User: How can a helical minibinder grip a surface that mixes greasy side chains, exposed backbone and charges? The site lies across the strands, loops and helices of a phage tail protein from Campylobacterota, possibly just one domain of it.

Target: MNYAALLRGKDVFVEGIGFIGKVGDIELPKISFKQADVNNMKIDTGVLEPMEAKLTLNELNDILWTAVSKRLKDMPTFVVKASAVSDGVETSIYVEMSGWVSESENPVKNVGDAIEVTLNINVQTYRLEIDGKEKYGIDIPNYICKIDGVDTYETLRKHIM

Starting binder: MSEKYKNATEEELDDLFNKLEELYKEYKPIFSKGKEGDEAFDEFFEKADEELEKFFEKIEKRQ

Structure prediction before any mutation:
Amino acid sequence: MNYAALLRGKDVFVEGIGFIGKVGDIELPKISFKQADVNNMKIDTGVLEPMEAKLTLNELNDILWTAVSKRLKDMPTFVVKASAVSDGVETSIYVEMSGWVSESENPVKNVGDAIEVTLNINVQTYRLEIDGKEKYGIDIPNYICKIDGVDTYETLRKHIM
Amino acid sequence: MSEKYKNATEEELDDLFNKLEELYKEYKPIFSKGKEGDEAFDEFFEKADEELEKFFEKIEKRQ
């Protein structure tokens, strides 16, 4: 079992819109860097590959979701807090993600007003905290990429900015 | 049979969302504090659910 499976059933707040919802599944962004080929050698460019995430929201109120979906174009921030238990140890997990959002699957309507929606997020900012300690702090527009507290974009920012 | 929420206007939904955003701002500084943040997150959502219940009760009574 991995962290994604243990995050089920937590709540999400959509900062910038004011919406609350239930998280079914979350697929966190994969952090990887572009490689360049130079004379048959792979060179790490230090530039992030595009970040994508998936967030499944369930038990949604249909009328609230209809109102929210119109506002997703404004690059809202998804705030998720969850806990994971492994070997009897509880870990606190805090996620902030913002970016361009699209709906990847048609809503599944239940009897009544409840629906389920899966959102695909082209992530532009990503903050992951584990037990209150930052694991990832990424802000692509501002050229910030911190991994375990190490600013991997510091040199790049000085040359480009 | 009337729909429970057919009377909600765009302005009323905006007001609800803005109220939830203001409540969120009160709690946000605590969220990143591990276990204390977990408790604050739960408390925020409990209060947010209460606001949602009040909103829908108000809309229902207007019908």

Reply: It has to bury nonpolar surface while giving polar groups partners in place of water. All structures and outcomes here are computed predictions, untested by experiment.

User: The binder's Phe41, in helix 3, rests on the target's Asp11, Val80 and Lys81. Any binding penalty from F41W?

Reply: None; it's a predicted bonus. Trp41 lies against the target's Val79, Val80 and Lys81, and its larger ring probably covers that strand better. The binder's Lys28 also gains a salt bridge to target Glu96. This mutant becomes the running best.

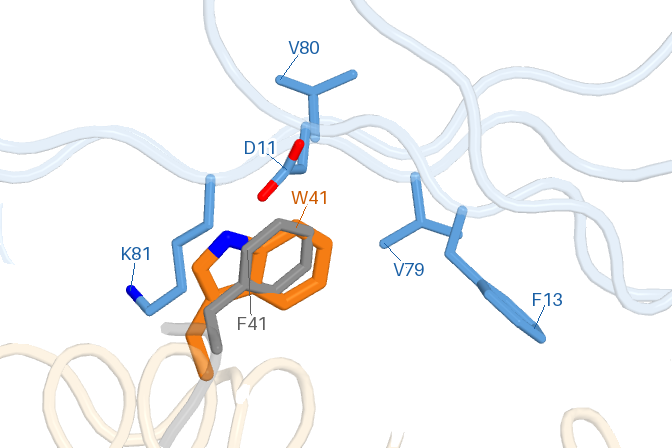
F41W beside target Asp11, Phe13, Val79, Val80 and Lys81, with the old side chain gray, the new one orange and target residues blue. Dashes in these pictures mark polar contacts in a single prediction; the discussion ignores those that don't recur across predictions.

User: The binder's loop residue Gly34 makes a backbone hydrogen bond to target Lys81, and its Ala48 grazes target Ile20. Good or bad for binding: G34L+A48P?

Reply: Very bad, the prediction says. Leu34 loses that bond, and Pro48 meets target Phe19. Leucine may restrict the loop and proline may disrupt helix 3, but their effects can't be separated.

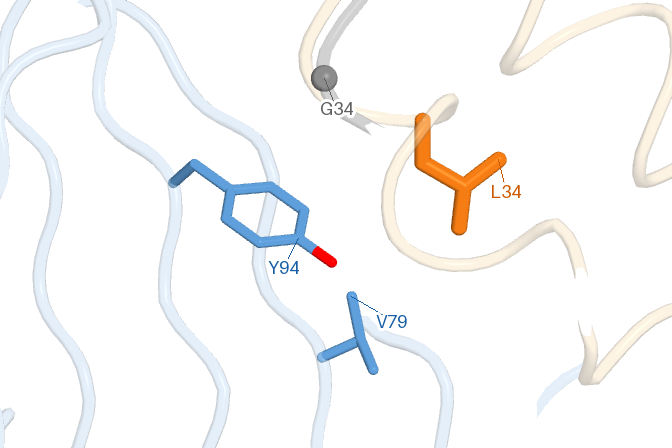
G34L near target Val79 and Tyr94, with the old binder laid onto the new pose.

User: Phe17, in the binder's helix 2, nestles among the target's Ile17, Gly18, Phe19, Leu64, Ala67, Val68 and Arg71. So if I introduce F17L, does binding go down?

Reply: Yes, predicted binding drops. Leu17 reaches only Gly18, Ala67 and Arg71, so it probably underfills this largely nonpolar patch.

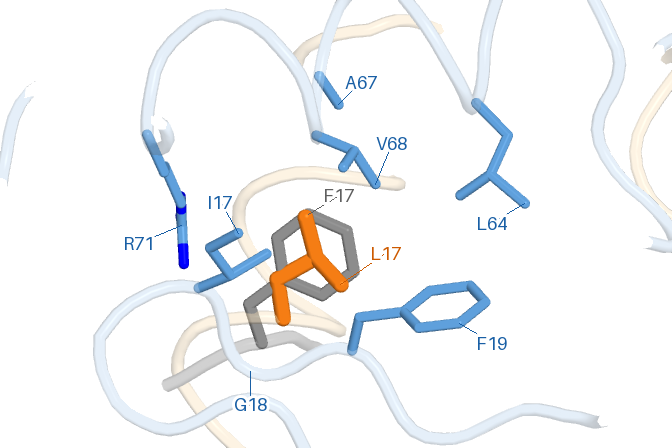
F17L among target Ile17, Phe19, Leu64, Val68 and Arg71.

User: The binder's Glu21 hydrogen-bonds to the backbone of target Gly16 and Gly18. Does E21R reduce binding?

Reply: Yes, in the model it does. Arg21 still touches that stretch but bonds to the backbone of target Ile17 instead. Arginine donates hydrogen bonds, so it probably can't replace a carboxylate that accepts them.

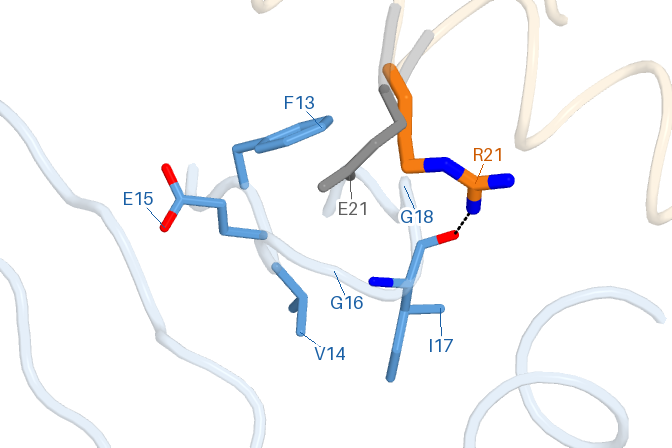
E21R beside target Gly16, Ile17 and Gly18.

User: Gly37, in the binder's helix 3, only brushes target Lys81. Does G37D help or hurt?

Reply: It's predicted to hurt. Asp37 finds no lasting partner, and the binder's Tyr24, Lys28 and Phe31 lose polar links to target Glu15, Glu96 and Lys81, respectively. A side chain here may nudge the binder out of position.

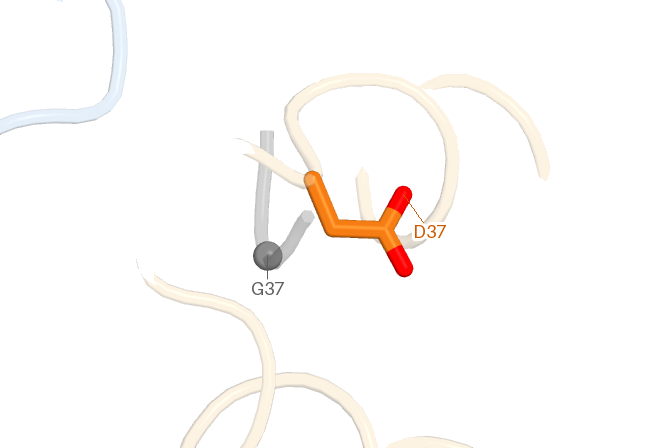
G37D, with the old binder laid onto the new pose and no target residue close enough to draw.

User: Asp15, in the binder's helix 2, has no stable target contact. How would binding shift if the binder took on D15N?

Reply: It would probably not shift, going by the model. Asn15 makes no contact either, so the charge seems dispensable. The running best still carries only F41W.

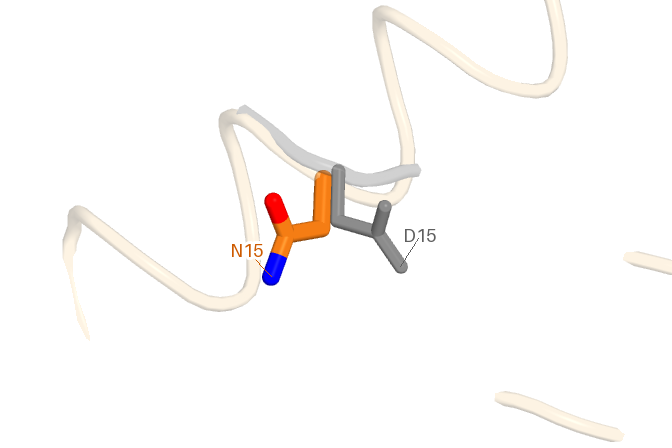
D15N, with no target residue near enough to show.

User: The binder's Tyr5, in helix 1, touches target Leu64, and its Asp14 forms a salt bridge with target Arg71. Any penalty from Y5F+D14A?

Reply: None predicted, and no bonus either. Phe5 keeps the Leu64 contact, while Ala14 hardly reaches Arg71. Neither the hydroxyl nor the salt bridge looks essential.

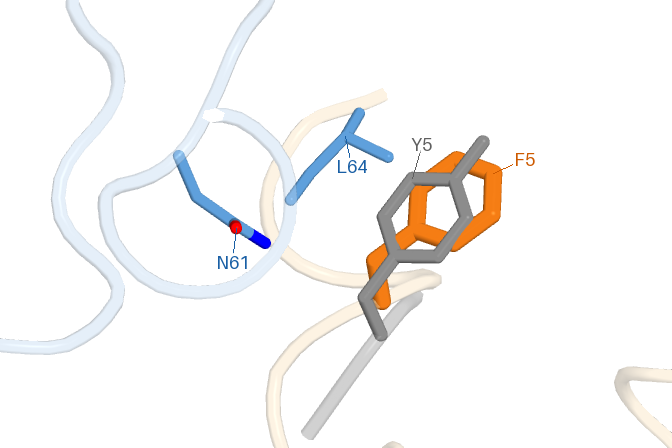
Y5F beside target Asn61 and Leu64.

User: The binder's Phe31 leans on target Tyr94, and its backbone hydrogen-bonds to target Lys81. Good or bad for binding: F31Y?

Reply: Bad, as modelled. Tyr31 keeps Tyr94 but loses the backbone bond. The binder's Asp38 gains a hydrogen bond to target Ser83, while its Lys28 loses target Glu96. Accommodating the hydroxyl may shift this end of helix 2.

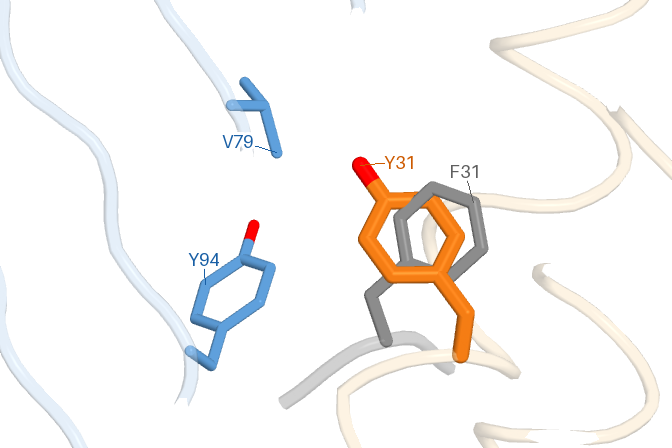
F31Y near target Val79 and Tyr94.

User: The binder's Tyr24 lies against target Phe13 and Glu15, hydrogen-bonding to the latter. So if I introduce Y24L, does binding go down?

Reply: Yes, it drops sharply in the prediction. Leu24 touches the same residues but lacks the hydrogen bond. This spot likely rewards an aromatic ring and a polar tip, though leucine removes both at once.

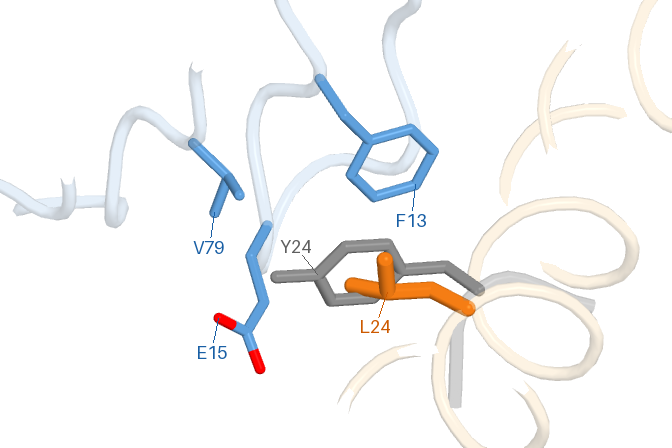
Y24L beside target Phe13, Glu15 and Val79.

User: The binder's Phe17 sits between the target's Ile17–Phe19 stretch and the helix bearing Leu64. Does F17Y reduce binding?

Reply: Yes, the model has it weakening. Tyr17 retains only target Gly18 and Leu64. The hydroxyl probably fits poorly in these greasy surroundings and displaces the ring.

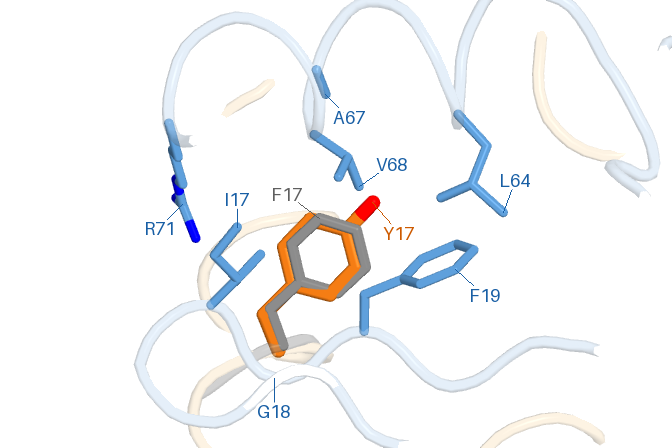
F17Y among target Gly18, Phe19, Leu64 and Val68.

User: The binder's Leu13 touches target Ala67, next to where binder Phe17 sits. Does L13Y+F17E help or hurt?

Reply: It hurts predicted binding. Tyr13 adds target Leu64, and Glu17 forms a salt bridge with target Arg71, but of the old ring's nonpolar partners it keeps only Ile17. That loss is the likely cost, although the mutations come together.

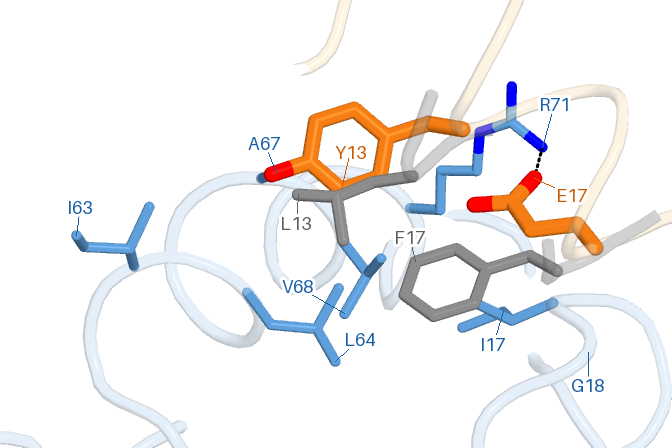
F17E and L13Y near target Ile17, Leu64, Ala67 and Arg71.

User: The binder's loop residue Ser32 touches target Tyr94, and its Trp41 covers target Val79, Val80 and Lys81. How would binding shift with S32T+W41F?

Reply: It would likely weaken. Thr32 only skims target Tyr94 and Glu129, while Phe41 keeps the same partners with a smaller ring. That fits the earlier preference for tryptophan, though threonine may share the blame.

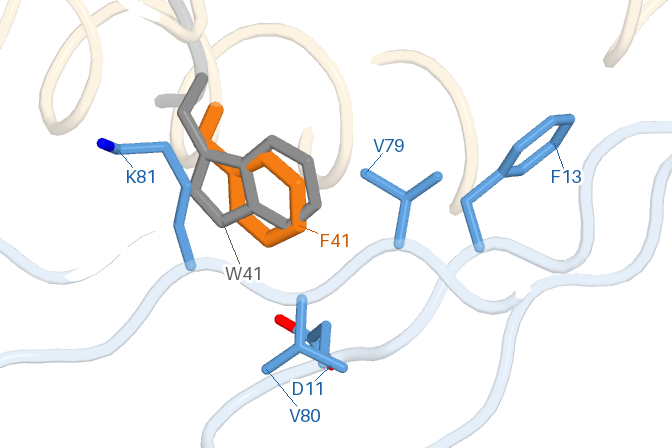
W41F beside target Val79, Val80 and Lys81.

User: The binder's Tyr5 rests on target Leu64. Any penalty from Y5V?

Reply: Neither penalty nor bonus is predicted. Val5 makes no steady target contact, which suggests the ring contributes little.

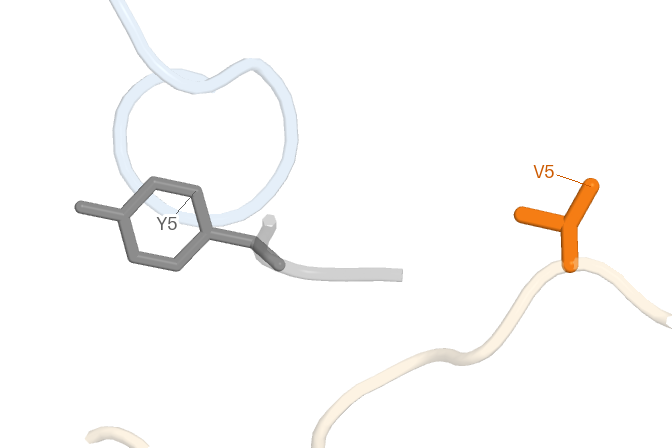
Y5V, with the old binder laid onto the new pose and no target residue within drawing range.

User: The binder's Phe17 contacts target Arg71 as well as the nonpolar patch. Good or bad for binding: F17R?

Reply: Bad, by the prediction. Arg17 hydrogen-bonds to the backbone of target Ile17 but gives up Phe19, Leu64 and Val68. It also puts positive charge near Arg71, and repulsion probably compounds the lost packing.

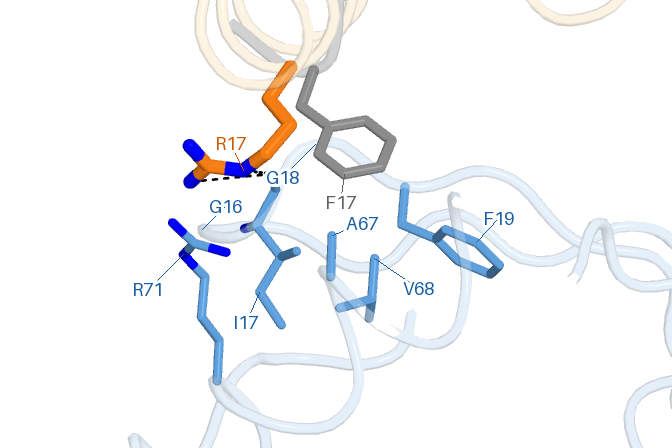
F17R near target Ile17, Phe19, Val68 and Arg71.

User: The binder's Asp14 pairs with target Arg71, a helical turn from binder Phe17 on its patch. So if I introduce D14Q+F17L, does binding go down?

Reply: No, predicted binding holds steady. Gln14 hydrogen-bonds to Arg71, and Leu17 now reaches target Ile17, Phe19, Leu64 and Val68. Since F17L alone does worse, glutamine may let leucine settle better. Neither mutation is carried forward.

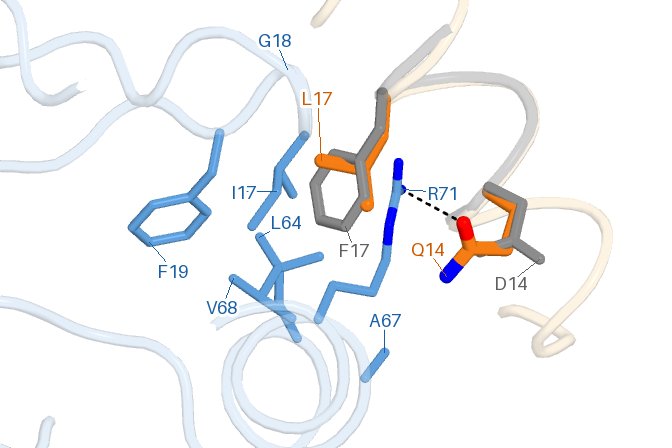
F17L and D14Q among target Phe19, Leu64, Val68 and Arg71.

User: The binder's Glu21 both touches and hydrogen-bonds to target Gly16 and Gly18. Does E21L reduce binding?

Reply: Yes, according to the model. Leu21 contacts target Phe13, Gly16, Ile17 and Gly18, but its side chain can't hydrogen-bond. As with arginine, losing the bonds to the glycines seems to outweigh the added packing.

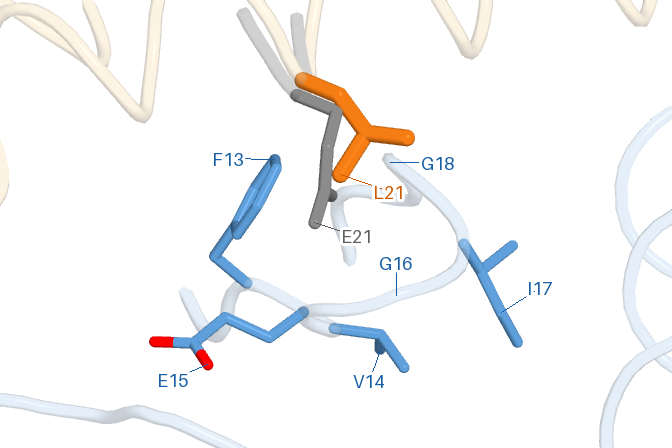
E21L beside target Phe13, Gly16, Ile17 and Gly18.

User: The binder's Ser32 sits against target Tyr94, and its Asp49, in helix 3, has no steady target partner. Does S32P+D49Y help or hurt?

Reply: It helps, as predicted by the model. Pro32 contacts target Tyr94, Arg127 and Glu129, while Tyr49 lies against target Asp11 and hydrogen-bonds to it. Proline may stiffen the loop and tyrosine may extend the interface, but neither can be credited alone. The gain comes despite binder Glu3 nearing the like-charged target Asp113. Both mutations join F41W in the running best.

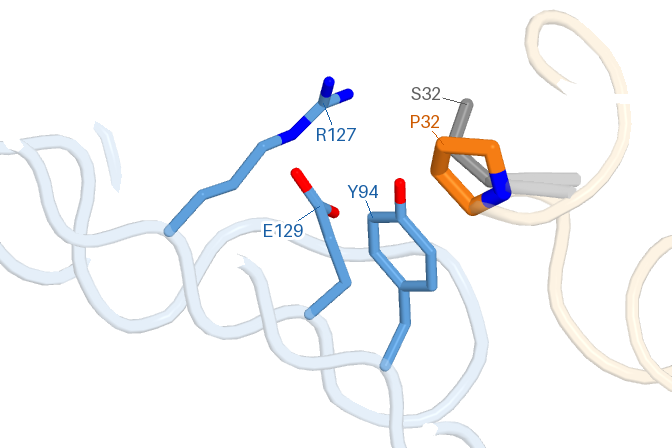
S32P beside target Tyr94, Arg127 and Glu129.

User: The binder's Leu20 touches target Ile20, and its Glu21 bonds to the backbone of target Gly16 and Gly18. How would binding shift with L20Q+E21Q?

Reply: It would likely weaken a great deal. Gln21 preserves the backbone bonds, while Gln20 leaves Ile20 for Gly18. Losing that nonpolar contact could matter, as could neutralizing the carboxylate, but this mutant can't distinguish them.

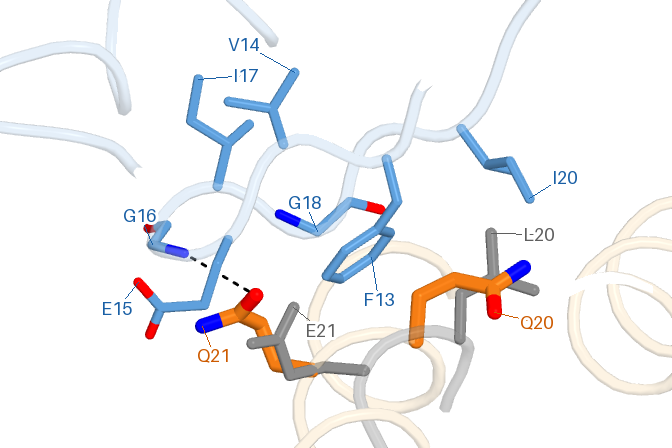
E21Q and L20Q near target Gly16, Gly18 and Ile20.

User: Which design comes out best overall?

Reply: The one carrying S32P+F41W+D49Y. It is predicted to bind far better than the start, with a confidently modelled interface.

Final binder: MSEKYKNATEEELDDLFNKLEELYKEYKPIFPKGKEGDEAWDEFFEKAYEELEKFFEKIEKRQ

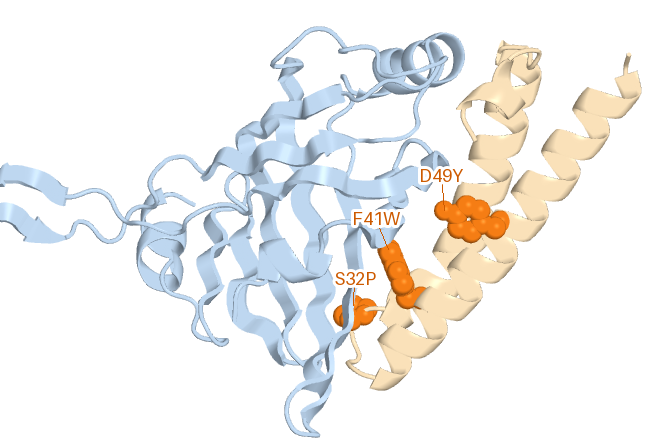
The final complex, with the target pale blue, the binder pale orange and side chains that differ from the start as orange spheres.

User: So what does this target want from a binder?

Reply: On the binder's helix 2, the predictions favor Phe17 on the target's nonpolar patch around Phe19, Leu64 and Val68, and Glu21 accepting hydrogen bonds from the target's glycine backbone. They favor Tyr24 against target Phe13 and Glu15, Phe31 on target Tyr94, and tentatively Leu20 on target Ile20. Further along the binder, they favor the large ring of Trp41 over target Val79 to Lys81, with Pro32 and Tyr49 supported only as a pair. Binder positions 5, 14 and 15 look tolerant.

They disfavor charge or a hydroxyl at binder position 17, and leucine there unless Gln14 accompanies it. They also disfavor arginine or leucine at 21, leucine at 24, tyrosine at 31, aspartate at 37, and the combinations G34L+A48P and L20Q+E21Q.